# Substitutions in a nanobody designed against OBP45

The target was OBP45 from Episyrphus balteatus.

Target sequence: MLAALASAANNLQMREDCARELQIKNYQRNTIPEGHLGKCFMKCMYEKNGVYDKENGFNIEKIYNEIKKHHSPRIAEGELLGLVENCVKESNKADDPCERVYRSSVCFDKLD

Starting nanobody, numbered sequentially along the chain: EVQLVESGGGLVQAGGSLRLSCVASGITVSGNVIAWYRQPPGNERDWVATIYRELKIYADSVKGRFTVSRDNAKNTLYLQMNSLEPEDTATYYCWDFMNLIWGQGTLVTVSS

Co-folded model of the target and the binder:
């Protein structure tokens, strides 16, 4: 799911823009860089998709709407919203915004 | 300390209406994802409705009959239950996804 947010349709230009902003040399299309740089690449993609920004943090409603397109039928829609909130709460324990986005993405992937 | 206290349950005839309240302390209901659940006798707790800001989400079994709302000044959630059926008989709980807290519940009995 989170890789899907990073790779959503019409995202090629956004990925190239994020690679440029992060000064990633020899960016390989359809890849996410390793390590902390990859976490910051994901944050850049979240920002460009409007689901994260530095001042307001995660947009829980927008993330919920994106996840519910592909979520497991074993999770009711109203429960999914609360689980997204929990993921955000846990990831916000990190001070580094790139780490926050990474932790939230791992958590969201468990909501498949 | 976070607490949720449900009230308003009772005995009602099929076709009737009832309004449940969930008074919160230690959190603000306007800023959190809060849900109503119900537990029919001898069964698991089932999700009923979720409210977050202006977003209201309902289980299929209650759509069109139940309405969730809040009063921010009283820090209280409401569940307005209309066109009640015997299958709505359950103990109703409110649940805070952020703090993982249940209320003590309020019993609703719908007689045929």
């Amino acid at each position: 799911m989170l890789a899907a947010l990073a790779s959503a349709a019409n995202n090629l230009q956004m990925r190239e823009d994020c690679a440029r902003e992060l000064q990633i040399k020899n960016y390989q299309r359809n890849t996410i860089p390793e390590g902390h740089l990859g976490k910051c690449f994901m944050k850049c993609m979240y920002e460009k998709n409007g689901v994260y920004d530095k001042e307001n943090g995660f947009n829980i409603e927008k993330i919920y709407n994106e996840i519910k397109k592909h979520h497991s039928p074993r999770i009711a829609e109203g429960e999914l919203l609360g689980l997204v909130e929990n993921c955000v709460k846990e990831s916000n324990k990190a001070d580094d915004p790139c780490e926050r986005v990474y932790r939230s993405s791992v958590c969201f992937d468990k909501l498949d | 300390e976070v607490q949720l206290v449900e009230s308003g349950g009772g005995l009602v005839q099929a076709g009737g209406s009832l309004r449940l309240s969930c008074v919160a302390s230690g959190i603000t209901v306007s800023g959190n994802v809060i849900a109503w659940y119900r537990q029919p006798p001898g069964n698991e707790r089932d999700w009923v409705a979720t409210i977050y800001r202006e977003l209201k989400i309902y289980a299929d079994s209650v759509k069109g009959r139940f309405t969730v709302s809040r009063d921010n000044a009283k820090n209280t959630l409401y569940l307005q239950m209309n066109s009640l059926e015997p299958e709505d008989t359950a103990t109703y709980y409110c649940w805070d996804f952020m703090n993982l807290i249940w209320g003590q519940g309020t019993l609703v009995t719908v007689s045929s």

All structures and effects on binding described here were computed, not measured.

## Round 1

Ile57 to Leu and Phe97 to Thr together made predicted affinity fall steeply. In the starting nanobody, Ile57 in CDR2 lay against target Tyr64, Glu77, Gly78 and Leu81. Phe97 in CDR3 covered target Glu79 and Gly82, while its backbone hydrogen-bonded to Asn86. The variant could not be placed reliably on the target, so the two effects remained unresolved.

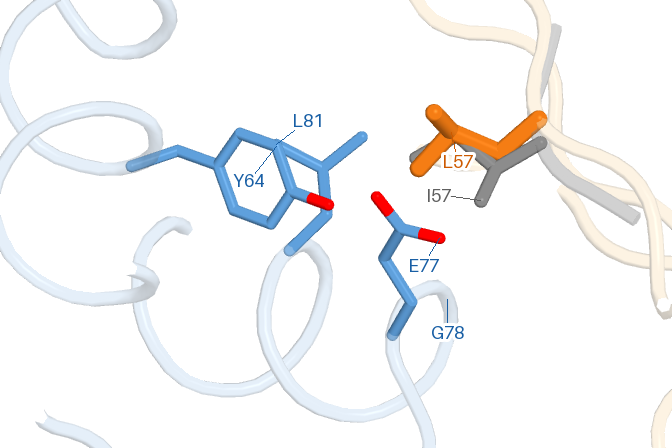
Ile57 to Leu, with the old side chain in gray, the new in orange, and target Tyr64, Glu77, Gly78 and Leu81 in blue. These views use one predicted model apiece and draw its polar contacts as dashes; some don't hold up in repeat predictions, and the text doesn't count them.

## Round 2

With Val33 to Ile and Leu55 to Phe, predicted affinity fell sharply. Val33 in CDR1 had touched target Leu81, Gly82 and Glu85, and Leu55 in CDR2 had touched target Glu61, Tyr64 and Leu81. Both substitutions added hydrophobic bulk, but no dependable complex emerged to show whether either caused crowding.

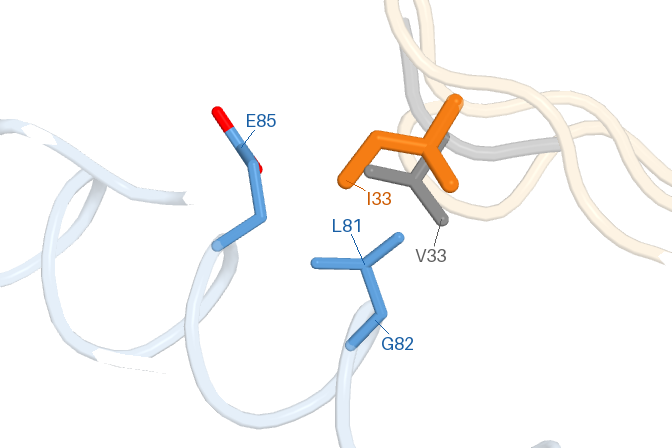
Val33 to Ile beside target Leu81, Gly82 and Glu85.

## Round 3

Thr50 to Ile, Phe97 to Leu and Asn99 to Glu brought a large fall in predicted affinity. Thr50 in CDR2 had hydrogen-bonded to the backbone of target Gly78, which an isoleucine side chain cannot do. Leucine removed the ring at position 97, while Asn99 had only grazed target Lys89. The new contacts were uncertain.

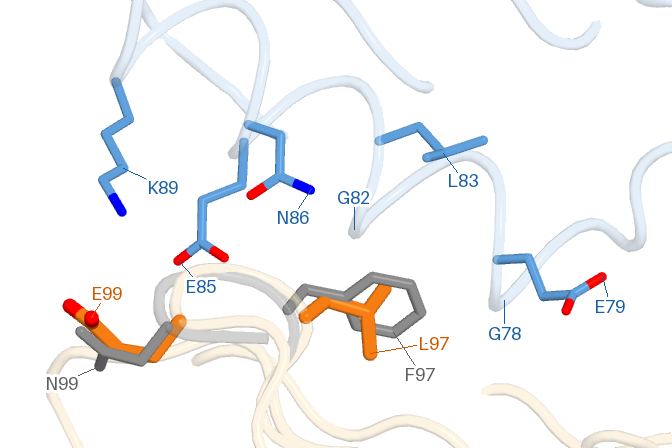
Phe97 to Leu and Asn99 to Glu, overlaid on the earlier pose near target Glu79, Gly82, Asn86 and Lys89.

## Round 4

After Val33 to Arg, Tyr52 to Gln and Leu100 to Gly, predicted affinity fell far. Val33 and Tyr52 had both rested on target Leu81, whereas Leu100 scarcely reached target Asn86. Polar replacements may have suited the nonpolar Leu81 poorly, though there was no trustworthy pose to confirm this.

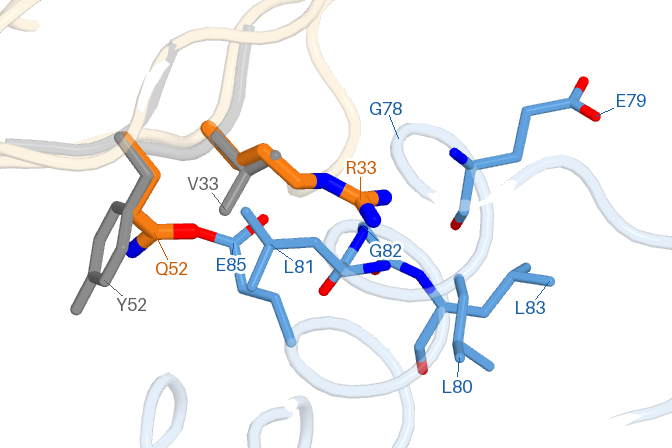
Val33 to Arg and Tyr52 to Gln, overlaid on the earlier pose near target Leu81, Gly82 and Glu85.

## Round 5

Pairing Thr50 to Leu with Tyr52 to His caused another steep fall in predicted affinity. The nanobody lost the hydroxyl directed at target Gly78 and acquired a smaller ring at a position that had met target Leu81. Either could have mattered, and the binding geometry was unresolved.

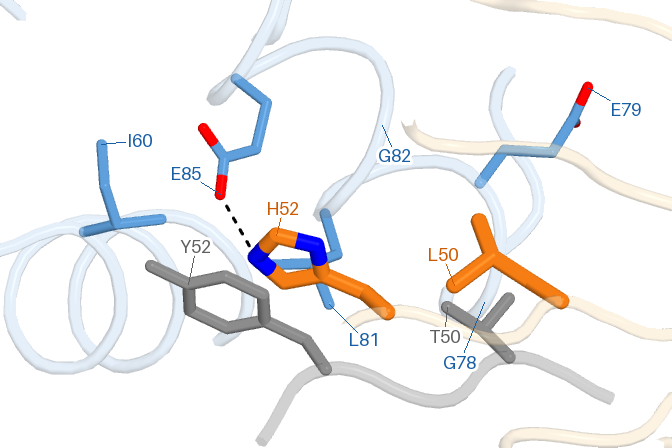
Tyr52 to His and Thr50 to Leu near target Ile60, Gly78 and Leu81.

## Round 6

Leu55 to Lys and Phe97 to Val made predicted affinity fall heavily. Lysine introduced a charge where leucine had met target Tyr64 and Leu81, and valine offered less surface to cover target Gly82. Lysine might in principle pair with target Glu61, but no reliable complex supported that idea.

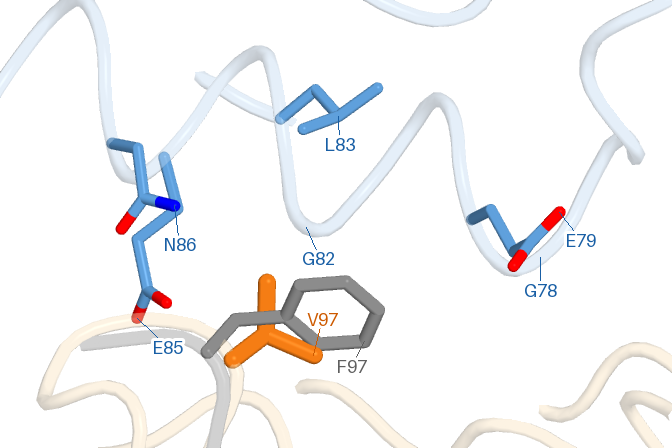
Phe97 to Val, overlaid on the earlier pose near target Glu79, Gly82 and Asn86.

## Round 7

With Asn32 to Leu and Thr50 to Ile, predicted affinity fell. Asn32 in CDR1 had only brushed target Glu85, so losing the hydrogen bond from Thr50 to target Gly78 seemed the likelier cause, although the variant's placement was uncertain. The starting nanobody remained the working design.

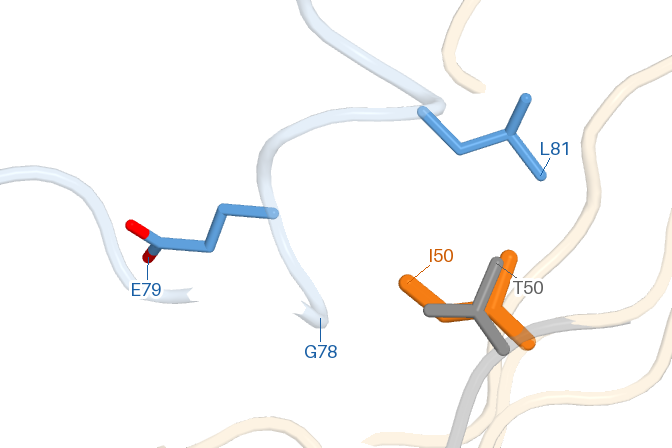
Thr50 to Ile beside target Gly78, Glu79 and Leu81.

## Round 8

With Thr50 to Asn, Leu55 to Phe and Leu100 to Arg, predicted affinity rose, and all three entered the working design. Asn50 preserved the hydrogen bond to the backbone of target Gly78. Phe55 met target Glu61, Tyr64 and Leu81 as leucine had, perhaps covering them more fully. Arg100 found no lasting partner.

Elsewhere, framework Trp47 exchanged target Ala76 for Glu77, Met98 gained contact with target Asn86, and Tyr37 lost its packing and hydrogen bond with target Glu79. Phe55 had also appeared in round 2, so the accompanying substitutions evidently mattered.

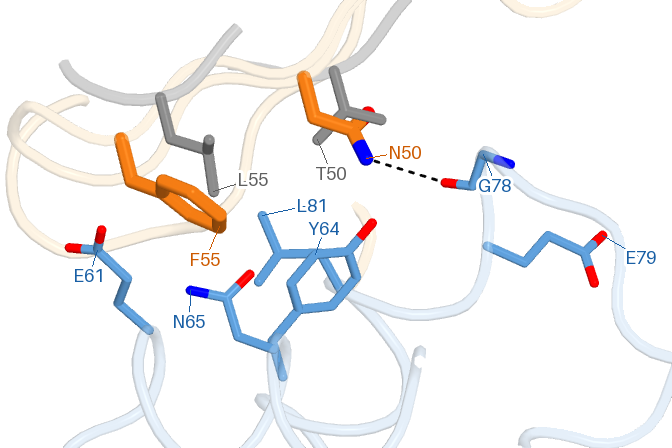
Leu55 to Phe and Thr50 to Asn near target Glu61, Tyr64, Gly78 and Leu81.

## Round 9

Asn50 to Asp and Tyr52 to Trp produced a large fall in predicted affinity. Unlike asparagine, a charged aspartate side chain cannot donate a hydrogen bond, which may have broken the link to target Gly78. Tyr52 by now lay against target Ile60, where tryptophan may have been too bulky. No credible pose was available to test either explanation.

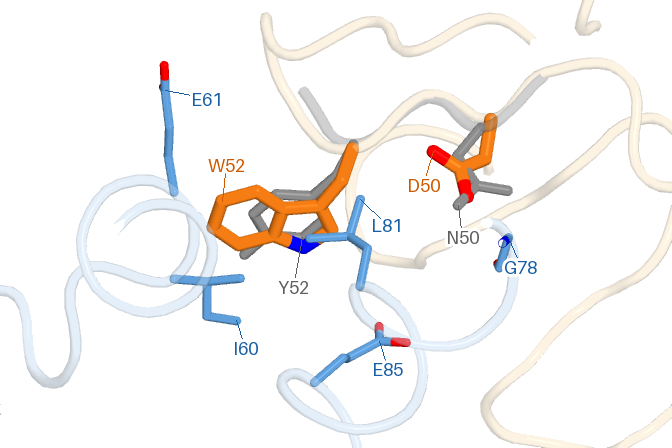
Tyr52 to Trp and Asn50 to Asp, overlaid on the earlier pose near target Ile60, Gly78 and Leu81.

## Round 10

Tyr52 to Leu and Met98 to Gln produced a rise in predicted affinity, and both were kept. Leu52 settled against target Leu81 and Glu85 rather than Ile60. Gln98 hydrogen-bonded to target Lys89, replacing methionine's packing against Glu85, Asn86 and Lys89.

Salt bridges appeared from Arg53 to target Glu85 and from Arg100 to target Glu79. These may have outweighed the hydrogen bonds lost between Asn32 and target Lys89 and between the Val33 backbone and target Glu85.

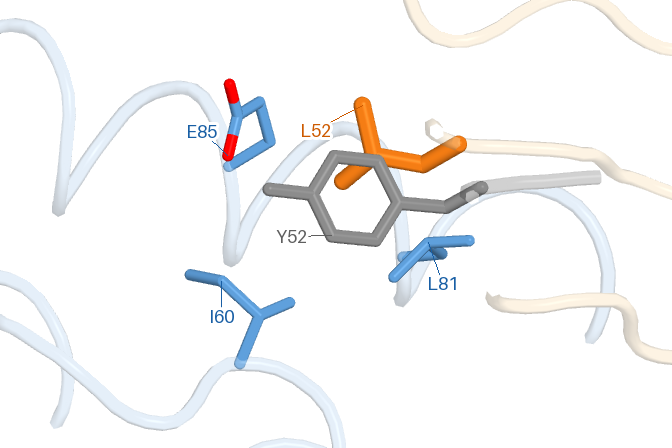
Tyr52 to Leu among target Ile60, Leu81 and Glu85.

## Round 11

After Val29 to Ile and Asn50 to Thr, predicted affinity rose, making this the working design. Neither residue at position 29 in CDR1 held a steady contact. The restored Thr50 only skimmed target Gly78 and Leu81, without asparagine's hydrogen bond. Val33 lost its contact with target Leu81, Gln98 its bond to target Lys89, and Arg100 its salt bridge to target Glu79. The contacts did not explain the rise.

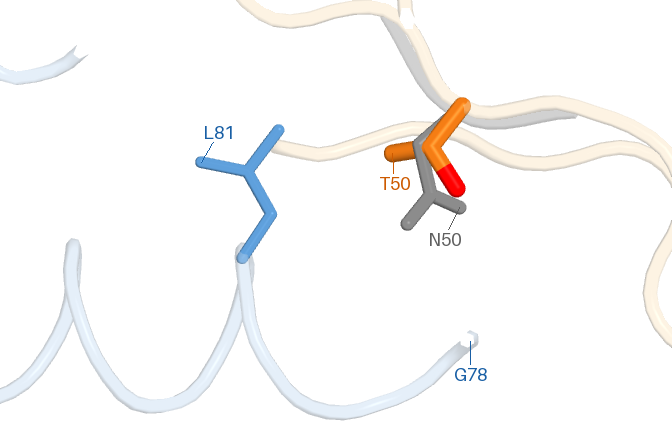
Asn50 to Thr beside target Gly78 and Leu81.

## Round 12

Phe55 to Trp with Phe97 to Asn made predicted affinity fall sharply. Trp55 kept the same target neighbors. Phe97 had by this stage covered target Gly82 and Leu83; Asn97 still touched Gly82 and hydrogen-bonded to its backbone and to Asn86, but left Leu83. Leu52 and Arg53 also lost their hold on target Glu85. The new hydrogen bonds apparently could not compensate.

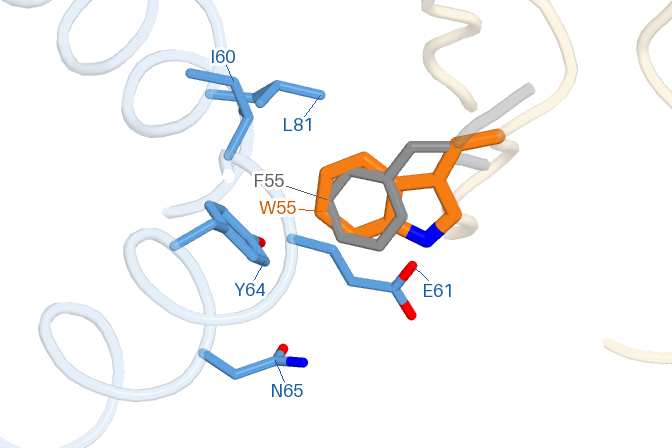
Phe55 to Trp near target Glu61, Tyr64 and Leu81.

## Round 13

Phe55 to His and Phe97 to Ile led to a steep fall in predicted affinity. His55 gave up target Tyr64 and Leu81 and hardly reached Ile60 and Glu61, while Ile97 retained only target Gly82. Thr50, Gln98 and Arg100 gained polar links to target Gly78, Asn86 and Glu79, respectively, suggesting that such links were worth less than the lost packing.

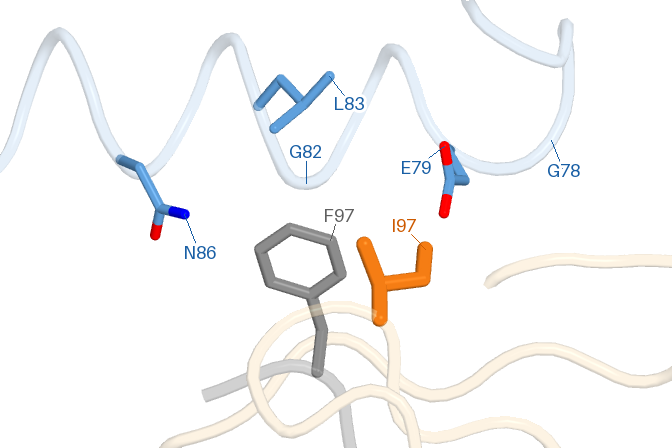
Phe97 to Ile near target Gly82, Leu83 and Asn86.

## Round 14

When Val33 to Ile was combined with Gln98 to Leu, predicted affinity fell. Ile33 touched target Gly82 and Glu85 just as valine had. Leu98 made no steady contact, whereas glutamine had lightly met target Glu85, Asn86 and Lys89. Leucine may have suited that polar patch poorly, and the returning salt bridge from Arg100 to target Glu79 did not prevent the fall.

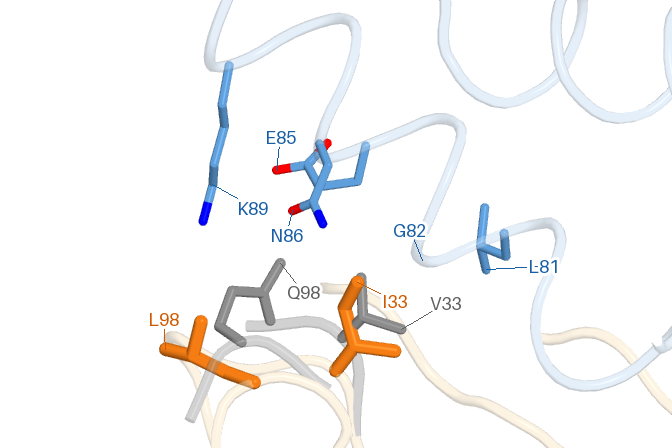
Val33 to Ile and Gln98 to Leu near target Gly82, Glu85, Asn86 and Lys89.

## Round 15

Val33 to Thr, Phe55 to Leu and Phe97 to Arg gave a large fall in predicted affinity. Thr33 hydrogen-bonded to target Glu85. Arg97 formed a salt bridge with the same glutamate and hydrogen bonds to target Gly82 and Asn86, but lacked phenylalanine's contact with Leu83.

Leu55 kept its position's packing partners and added a backbone hydrogen bond to target Glu61. Leu52, Arg53 and Glu54 also engaged Glu61, while Leu52 left target Leu81 and Glu85 and Arg53 lost its salt bridge. Arg97 may have competed with Arg53 and displaced CDR2.

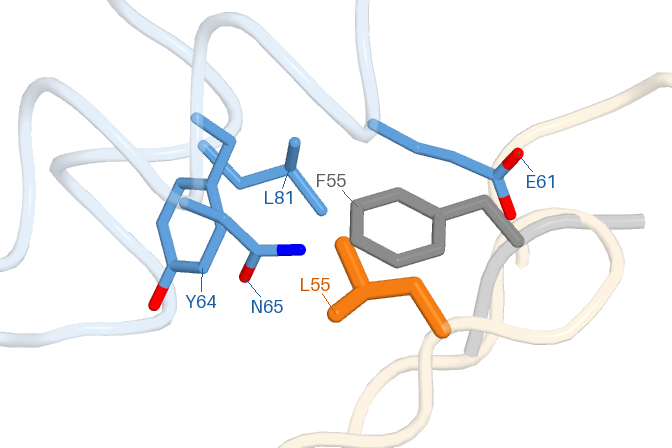
Phe55 to Leu beside target Glu61, Tyr64, Asn65 and Leu81.

## Round 16

With Ile57 to Leu and Phe97 to Leu, predicted affinity fell greatly. Leu57 preserved the contacts with target Tyr64 and Leu81. Leu97 kept target Gly82 but touched Glu79 instead of Leu83, and Gln98 gained a hydrogen bond to target Asn86. The missing ring was the more visible explanation, though altered branching at position 57 could have contributed.

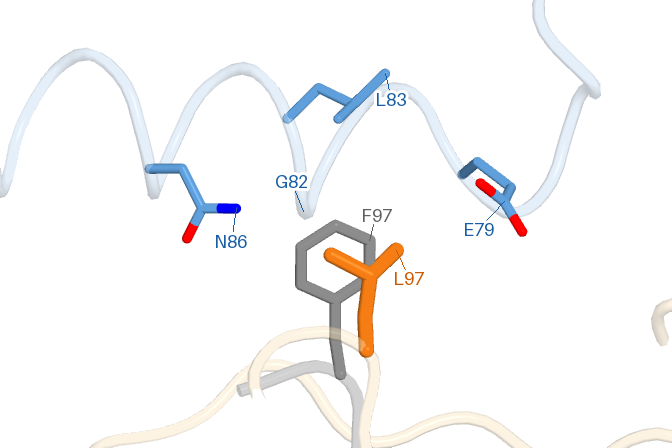
Phe97 to Leu near target Glu79, Gly82, Leu83 and Asn86.

## The resulting design

The best design came from round 11: EVQLVESGGGLVQAGGSLRLSCVASGITISGNVIAWYRQPPGNERDWVATILREFKIYADSVKGRFTVSRDNAKNTLYLQMNSLEPEDTATYYCWDFQNRIWGQGTLVTVSS

It carried Val29 to Ile, Tyr52 to Leu, Leu55 to Phe, Met98 to Gln and Leu100 to Arg. Its predicted affinity had risen far above that of the starting nanobody, and its interface was modelled with moderate confidence.

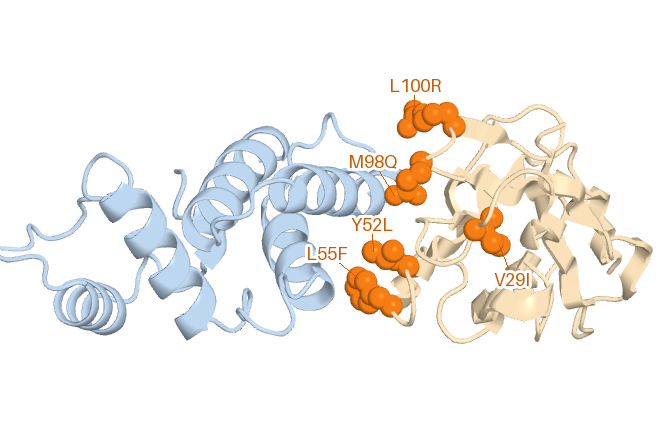
The whole final complex, with the target pale blue, the nanobody pale orange and the side chains differing from the start as orange spheres.

## What OBP45 wanted from a binder

The predictions favored hydrophobic coverage of the target's helices. Phe55 and Ile57 shared target Tyr64 and Leu81, and Leu52 met target Leu81 and Glu85. Trp47 lay over target Glu77 and Gly78, and Phe97 over target Gly82 and Leu83, plausibly because glycine leaves room for a flat ring against a helix. Compact Val33 fitted beside target Gly82 and Glu85, while Arg53 supplied a positive charge for that glutamate. Position 50 fared best as small, neutral and polar threonine or asparagine.

The predictions disfavored every variant lacking Phe97, even those gaining hydrogen bonds. They also went against variants that replaced Val33 or Ile57, or that carried isoleucine, leucine or aspartate at position 50, glutamine, histidine or tryptophan at 52, or lysine, histidine or tryptophan at 55. Because no substitution was made alone, these preferences remained inferences. Overall, the predictions favored keeping the aromatic and aliphatic packing intact, with polar contacts added around it.